# Designing a minibinder for an Actinomycetes cold-shock DNA-binding family protein

Target sequence: MVHVGKIARFDEVRGYGFITPDEGGPDVFVHVNDLNDDKTLITTGTSVEYELIDGERGLKAFDVSVIGDRAPAAGGGRVHPSDDEVLCDVLTTTELRIELTELILDTVPELSGAHLVRLRESLLTFARKHGWSED

Starting binder: SMTNEEIWERLDREYEETEAELIDMLREDFGANAEDPELRLSDEQILRIADAAMRFFAPFDPSKTLEEIAAEEAANQ

This is the structural model for those sequences.
Amino acid sequence: MVHVGKIARFDEVRGYGFITPDEGGPDVFVHVNDLNDDKTLITTGTSVEYELIDGERGLKAFDVSVIGDRAPAAGGGRVHPSDDEVLCDVLTTTELRIELTELILDTVPELSGAHLVRLRESLLTFARKHGWSED
Amino acid sequence: SMTNEEIWERLDREYEETEAELIDMLREDFGANAEDPELRLSDEQILRIADAAMRFFAPFDPSKTLEEIAAEEAANQ
């Protein structure tokens, strides 16, 4: 069933926010990965249509599309969001090393290879401490 | 139960605390007093790296953080 609501707040850096349902009820969590539109179209008060999943931690939106003047009409109803089969929100150590290498080169390209290797290991250690990587 | 504004304030605080922790680690490993002078980075480089790394990690689903907040509230009072 498709619902309609308005973005209450969306944090572009962290990639999540909440939708206030037009029909009332508690706010619904939305993640940037569940948006069908460019996140730059999302501001407080943006009207969206979405589908609900009632998770144990609260309501979660999926298949979220902007409606109204700012976006063309999305296609009809969506019944094939990314299922929660396997979401790879956490990278393996190998994948994380590759991403950190590119991040360092993009951010501080003047570093030596010795700097890169040591900095990458420090960032990897930090990610493991916070549970952001799999072994 | 917490309001959306209270949840956002807690998530903002956790982001800032995590970033501060990352900066502290980088300063210890690569700052002006780091043991290996050849591996030293300027504080400006450290802050740029920390910002980039936090932005790389930030798209994580906050569900674990919200779960931890709820558990802390139950345990504390």
């Amino acid at each position: 069933m498709v619902h309609v609501g308005k973005i209450a707040r969306f944090d572009e850096v962290r990639g999540y926010g909440f939708i206030t349902p037009d029909e009332g009820g508690p706010d619904v969590f939305v993640h940037v990965n569940d948006l069908n539109d460019d996140k730059t179209l999302i501001t407080t008060g943006t009207s969206v249509e979405y589908e609900l999943i009632d998770g144990e931690r609260g309501l979660k939106a999926f298949d979220v599309s902007v409606i109204g003047d700012r976006a063309p009409a999305a296609g009809g109803g969506r019944v094939h969001p990314s299922d929660d089969e396997v979401l790879c929100d956490v990278l393996t150590t190998t994948e994380l090393r590759i991403e950190l290498t590119e991040l360092i080169l993009d951010t501080v390209p003047e570093l030596s290879g010795a700097h890169l290797v040591r900095l990458r290991e420090s960032l990897l250690t930090f990610a493991r401490k916070h549970g952001w990587s799999e072994d | 139960s917490m309001t959306n504004e209270e949840i956002w304030e807690r998530l903002d605080r956790e982001y800032e605390e995590t970033e501060a922790e990352l900066i502290d680690m980088l300063r210890e490993d690569f700052g002006a007093n780091a043991e290996d002078p050849e591996l030293r980075l300027s504080d400006e480089q450290i802050l740029r790296i920390a910002d980039a790394a936090m932005r790389f990690f930030a798209p994580f689903d906050p569900s674990k953080t919200l779960e931890e907040i709820a558990a802390e509230e139950a345990a504390n009072q």

All complexes described here are computer models, so every binding outcome is a prediction, not a measurement.

## The binder's helices and connecting loop

What happens when design 1 introduces T18S, L22F, E38Y and Q45F into the binder?

Result: It is predicted to bind worse, leaving the starting binder as the incumbent. The aromatic rings reach new partners, but binder Ser18 loses threonine's packing against target Phe126 and Trp132. Binder Phe45 also gives up a hydrogen bond to target Glu110. These losses may outweigh the added packing.

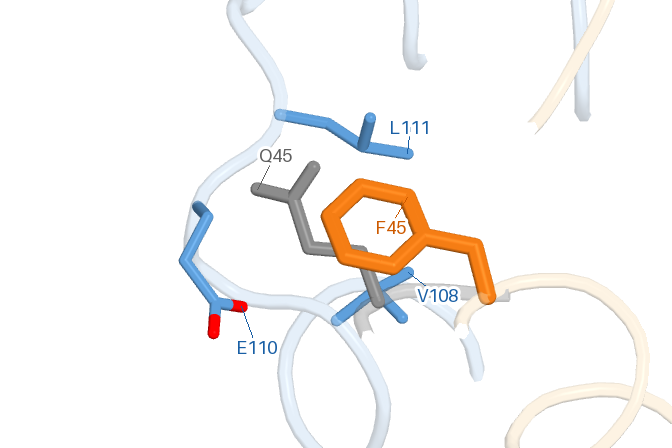
Q45F beside target Val108, Glu110 and Leu111, with the old side chain gray, the new one orange and the target blue. Each close-up shows one of several predicted models, with close polar atoms joined by dashes; the text counts only contacts that most of the models share.

How does design 2 fare with A53V, D61Q and P62M in helix 2?

Result: It ranks better and becomes the incumbent. Binder Val53 nestles against target Leu103 and Leu123, which alanine hardly reached, plausibly filling hydrophobic space. Binder Gln61 trades a salt bridge with target Lys60 for contact with Trp132, while binder Met62 keeps target Tyr16 but leaves Phe29.

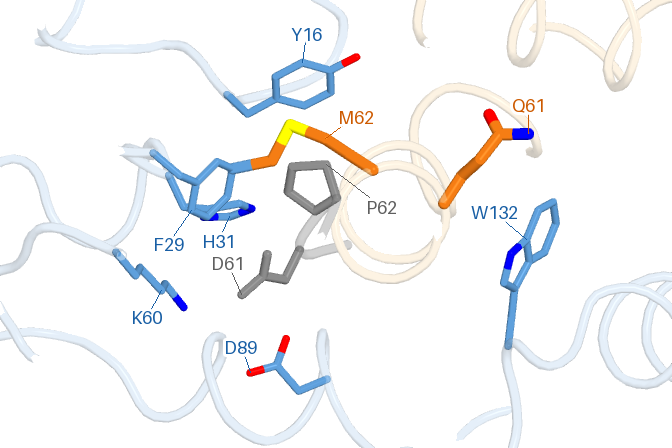
P62M and D61Q with target Tyr16, Phe29, Lys60 and Trp132.

Design 3 combines E38M and L39F in the loop with F57V in helix 2. Does the ranking move?

Result: Predicted binding is about the same, so the incumbent stays. Binder Phe39 keeps leucine's partners and makes the backbone hydrogen bond to target His115 that binder residue 38 loses. The smaller binder Val57 retains target Trp132 but no longer reaches Leu96, Leu100 or Ala127.

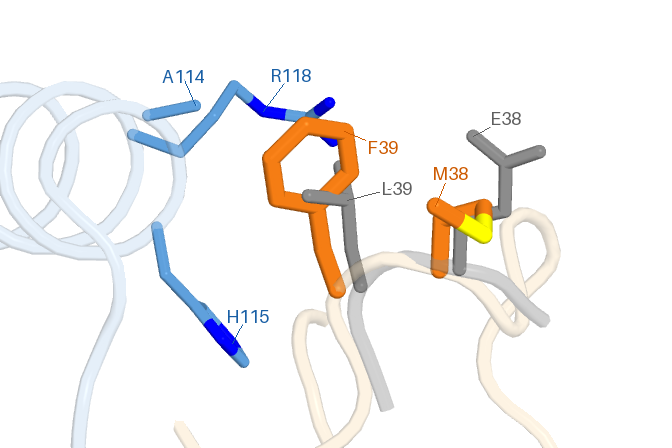
L39F and E38M near target Ala114, His115 and Arg118.

What if design 4 pairs L39F with L11F in helix 1?

Result: The pair is expected to enhance affinity, and both mutations carry forward. Binder Phe11 adds target Phe29 to its contact with Tyr16, a natural setting for an aromatic ring. Binder Phe39 behaves as in design 3, though neither design isolates its contribution.

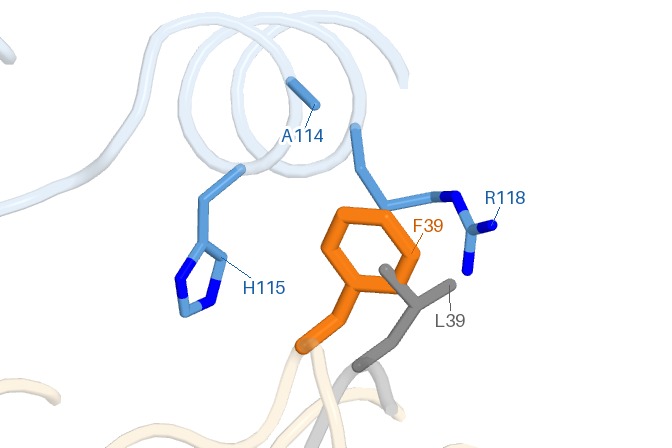
L39F beside target Ala114, His115 and Arg118.

Where do F11L, E21Q, L22F and R48T leave design 5?

Result: They bring a predicted loss and are dropped. Binder Leu11 lets go of target Phe29, and binder Gln21 loses the salt bridge to target Lys129. Binder Thr48 forfeits arginine's salt bridge with target Glu110 and its hydrogen bond to the Thr107 backbone. Binder Phe22's new contact with target Leu123 apparently cannot compensate.

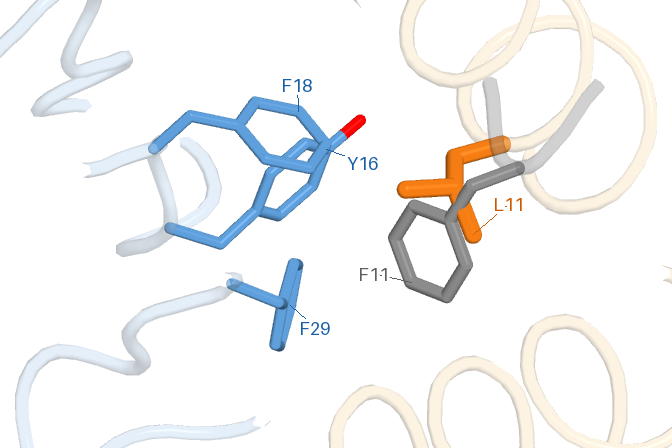
F11L among target Tyr16, Phe18 and Phe29.

## Polar contacts around the interface

Design 6 carries E16D, Q45N and F60H. How does it compare?

Result: It ranks about level, and the incumbent holds. Binder Asp16 preserves a salt bridge with target Arg14, but the shorter binder Asn45 loses the bond to target Glu110. Binder His60 exchanges some of phenylalanine's packing for hydrogen bonds to the backbone of target Cys88 and Asp89.

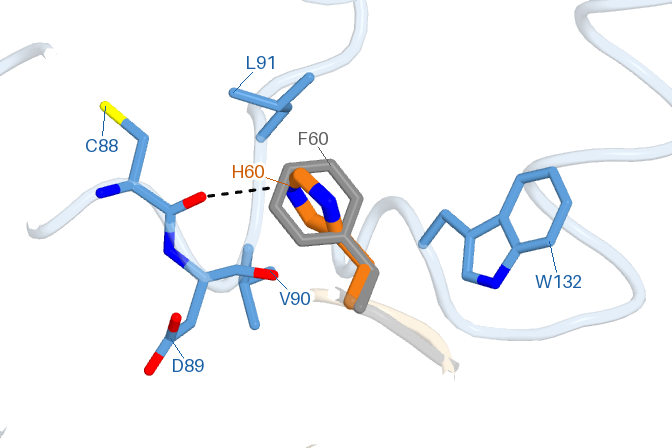
F60H along target Cys88 to Leu91 and Trp132.

What do N4Y in helix 1 and L41T in the loop do for design 7?

Result: Little change in affinity is predicted, and neither is kept. The binder shifts its pose. Its Tyr4 rests on target Phe18 instead of hydrogen bonding to Asp27, and its Thr41 replaces packing on target Leu111 and His115 with a hydrogen bond to His115. These exchanges may roughly cancel.

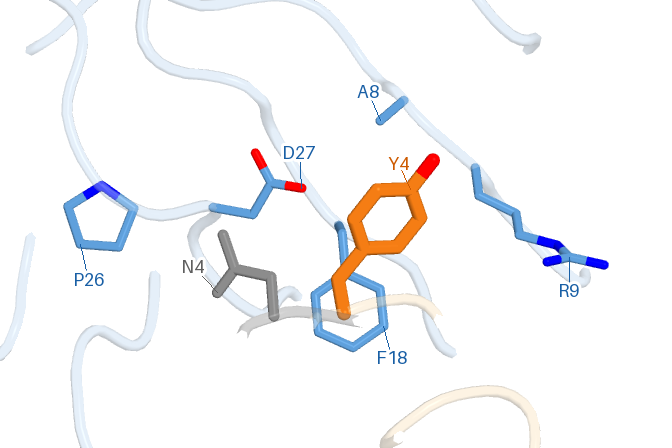
N4Y near target Phe18, Pro26 and Asp27.

How does design 8 respond to E21S, D51T and A70E?

Result: The mutations are predicted to strengthen binding, giving a new incumbent. Binder Ser21 still touches target Phe126 but loses the polar links to Lys129 and His130. Binder Thr51 only grazes target Val13, and binder Glu70 has no lasting partner. The contacts do not explain this gain.

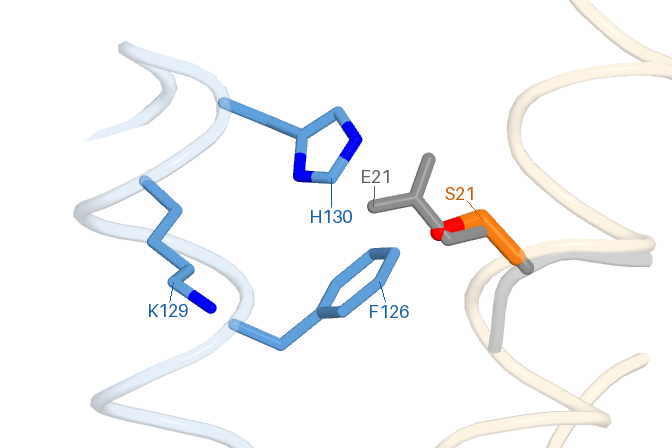
E21S beside target Phe126, Lys129 and His130.

## Side chains facing the target's helices

Do T18L and F56Y change the picture in design 9?

Result: The ranking is essentially unchanged, so the incumbent remains. Binder Leu18 contacts target His130 but loses Phe126 and Trp132. Binder Tyr56 keeps target Glu99 and Leu103 while losing Leu91. Neither larger side chain finds a new partner.

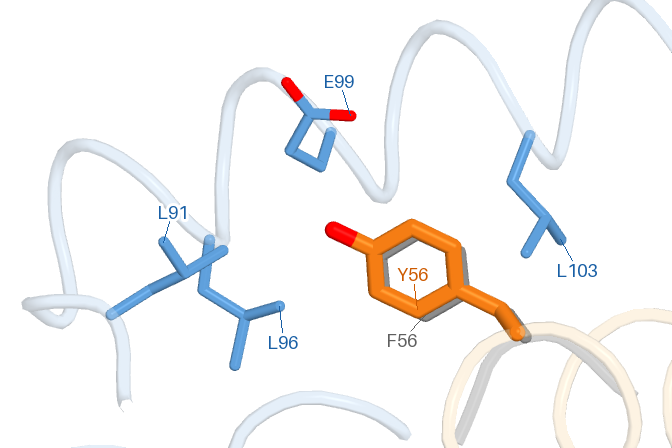
F56Y among target Leu91, Leu96, Glu99 and Leu103.

What follows from R55F, F57Y and A58K, close together on helix 2, in design 10?

Result: This set is expected to reduce affinity and is discarded. Binder Tyr57 gains packing on target Leu100 and Leu103, while binder Lys58 finds no stable partner. Binder Phe55 loses arginine's hydrogen bonds to the backbone of target Glu12 and Val13. A phenyl ring cannot donate these bonds, which may account for the loss.

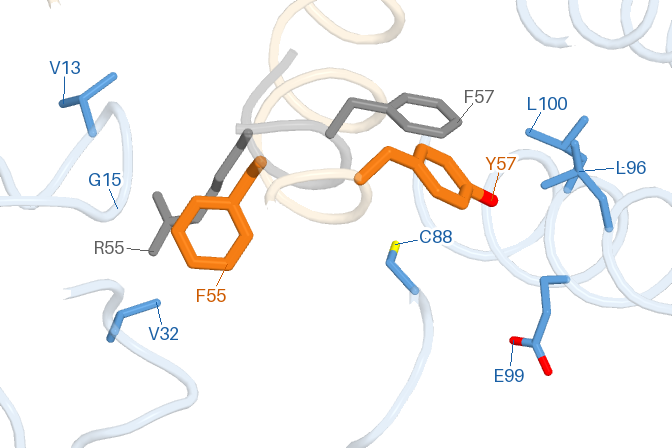
R55F and F57Y with target Val13, Gly15, Val32, Leu96 and Leu100.

Design 11 tries D12S in helix 1 and L41F in the loop. Which way does it go?

Result: It ranks worse, and the incumbent stands. Binder Phe41 extends to target Leu119. Binder Ser12 keeps a hydrogen bond to target Tyr16 but loses aspartate's salt bridges with Arg9 and Arg14, suggesting that negative charge matters beside these arginines.

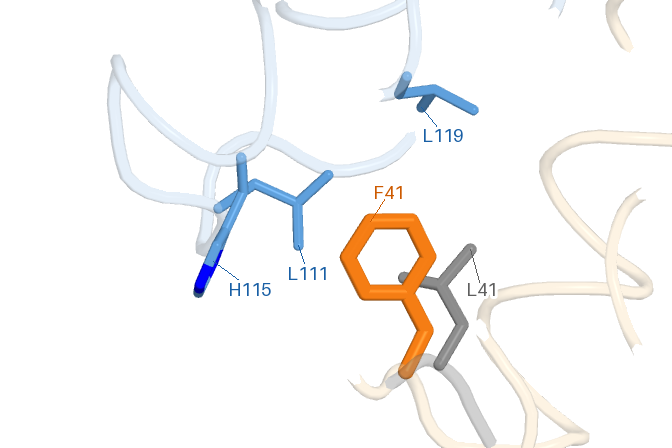
L41F against target Leu111, His115 and Leu119.

## Helix 1 and the target's strands

What do W8E, D12N, F57N and Q61N mean for design 12?

Result: It is predicted to bind far worse and is set aside. The pose changes. Binder Glu8 pairs with target Arg9, while neutral binder Asn12 makes no salt bridge. Binder Asn57 leaves target Leu96 and Trp132, and binder Asn61 loses its hydrogen bond to Trp132. Weakening both helices' attachments may explain the large drop.

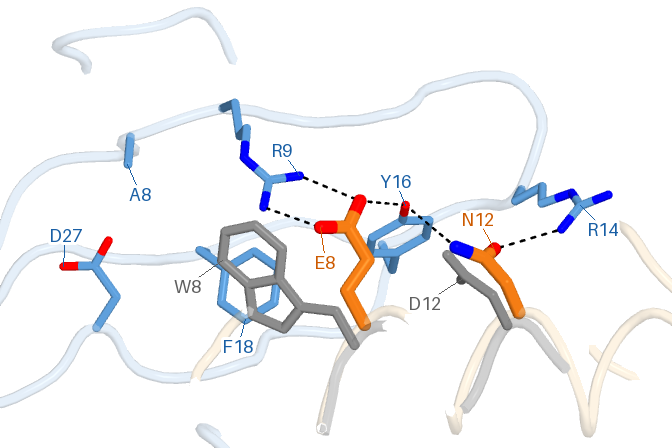
W8E and D12N near target Arg9, Arg14, Tyr16, Phe18 and Asp27.

And if design 13 makes W8R, D24A, D29N and F60Q?

Result: A predicted gain makes this the incumbent. Binder Arg8 keeps contact with target Phe18 and forms a salt bridge with Asp27, despite the like charge of target Arg9 nearby. Binder Gln60 hydrogen bonds to the backbone of target Cys88 and Asp89. Histidine did so too in design 6, without a net gain, so those bonds may not be the whole explanation. Binder Ala24 and Asn29 make little or no contact.

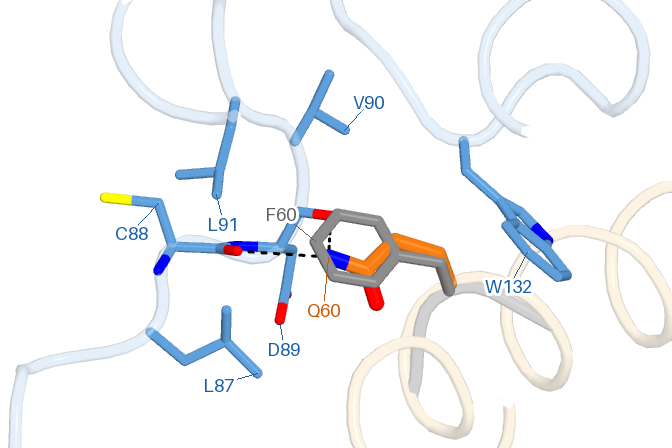
F60Q beside target Cys88, Asp89 and Trp132.

How do D12N, S21T and K64R play out in design 14?

Result: They are predicted to weaken binding and are not retained. Binder Thr21 still touches target Phe126, and binder Arg64 bonds to the backbone of target His130 but no longer its side chain. Binder Asn12 resembles aspartate in shape yet loses the salt bridge to target Arg9, again pointing to charge.

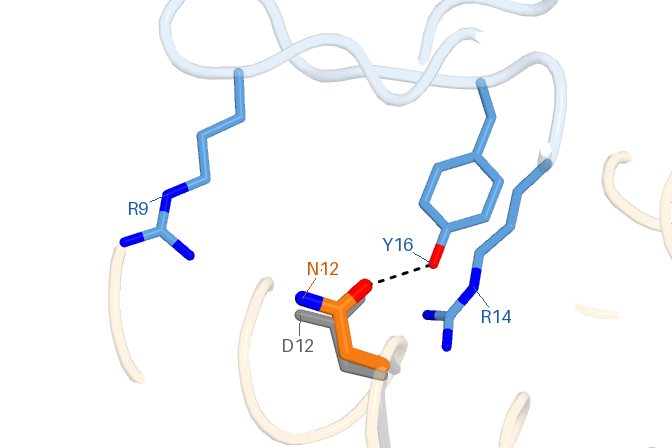
D12N with target Arg9, Arg14 and Tyr16.

What becomes of design 15, with F11L, D12N, P59A and L66N?

Result: It ranks far worse, leaving the incumbent in place. The binder settles differently. Its residues 11 and 59 leave target Phe29, its Asn12 moves from target Arg9 and Tyr16 to His31, and its Asn66 loses leucine's packing on target Glu56, Arg57, Leu59 and Lys60. Too many contacts change to blame one mutation.

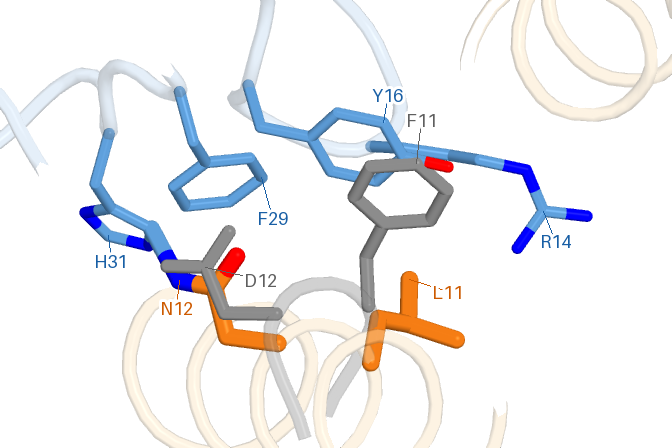
D12N and F11L near target Arg14, Tyr16, Phe29 and His31, with the old binder overlaid on the new pose.

Design 16 makes Y15R in helix 1 and T51V in helix 2. What is the effect?

Result: A large loss is predicted, and both are dropped. The pose shifts, and neither new side chain holds a target contact. Binder Tyr15 lay against target Arg14 and Tyr16, whereas binder Thr51 hardly touched the target. Y15R is therefore the likelier cause, perhaps because it replaces a ring with a positive charge beside target Arg14.

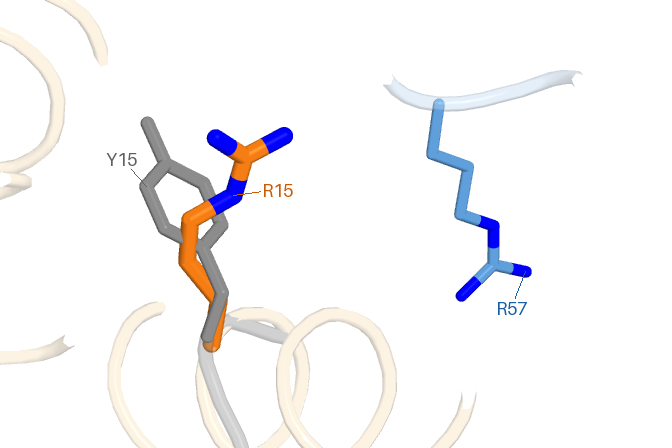
Y15R with target Arg57, the old binder overlaid on the new pose.

Where does design 17 land with D12Q and E38D?

Result: It is predicted to bind worse, so the incumbent is kept. Binder residue 38 only brushes target His115 in either form. Binder Gln12 loses both the salt bridge to target Arg9 and the hydrogen bond to Tyr16, making it the more plausible cause.

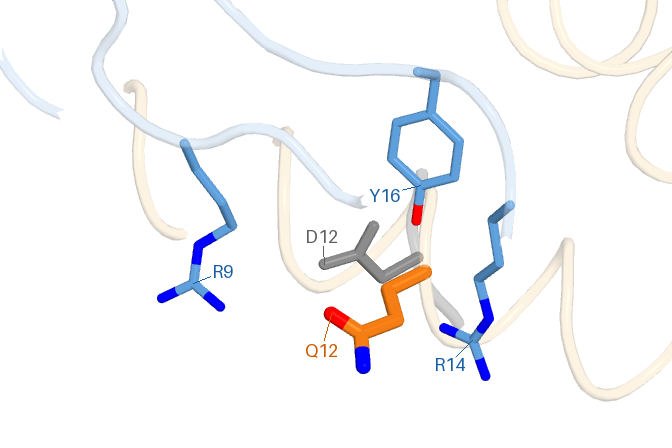
D12Q beside target Arg9, Arg14 and Tyr16.

## The whole interface

Design 13 is the best overall and is predicted to bind far better than the starting binder. It accumulates the mutations of designs 2, 4, 8 and 13.

Final binder: SMTNEEIRERFDREYEETEASLIAMLRENFGANAEDPEFRLSDEQILRIATAVMRFFAPQQMSKTLEEIEAEEAANQ

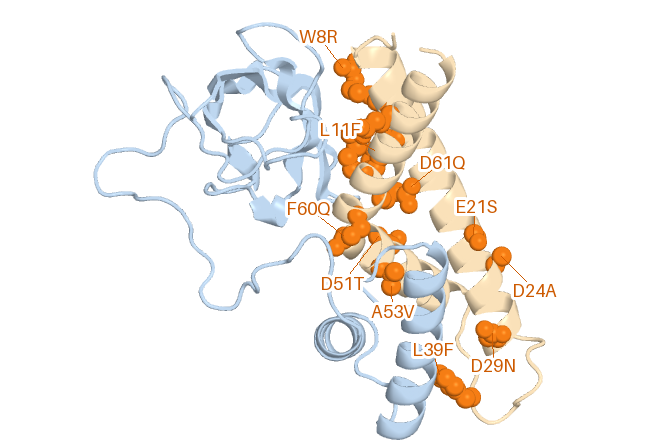
The final complex, with the target pale blue, the binder pale orange and side chains that differ from the start as orange spheres.

Because mutations always come in groups, individual preferences remain inferences. On the target's strands and neighboring loops, the predictions favor aromatic rings at binder positions 11 and 15, against target Tyr16, Phe29 and Arg14. They also favor complementary charges, with binder Asp12 by target Arg9 and binder Arg8 by target Asp27.

On the target's helices, they favor hydrophobic side chains: binder Val53 against target Leu103 and Leu123, binder Phe57 against target Leu96 and Trp132, and binder Phe39 by target His115. Around these, binder Arg48 and Gln45 engage target Glu110, while binder Arg55 and Gln60 donate hydrogen bonds to the target's backbone.

The predictions argue against neutralizing binder Asp12, since every design that does so ranks worse. They also discourage a positive charge at binder position 15, and giving up the hydrogen bonds of binder Gln45, Arg48 or Arg55 for packing alone.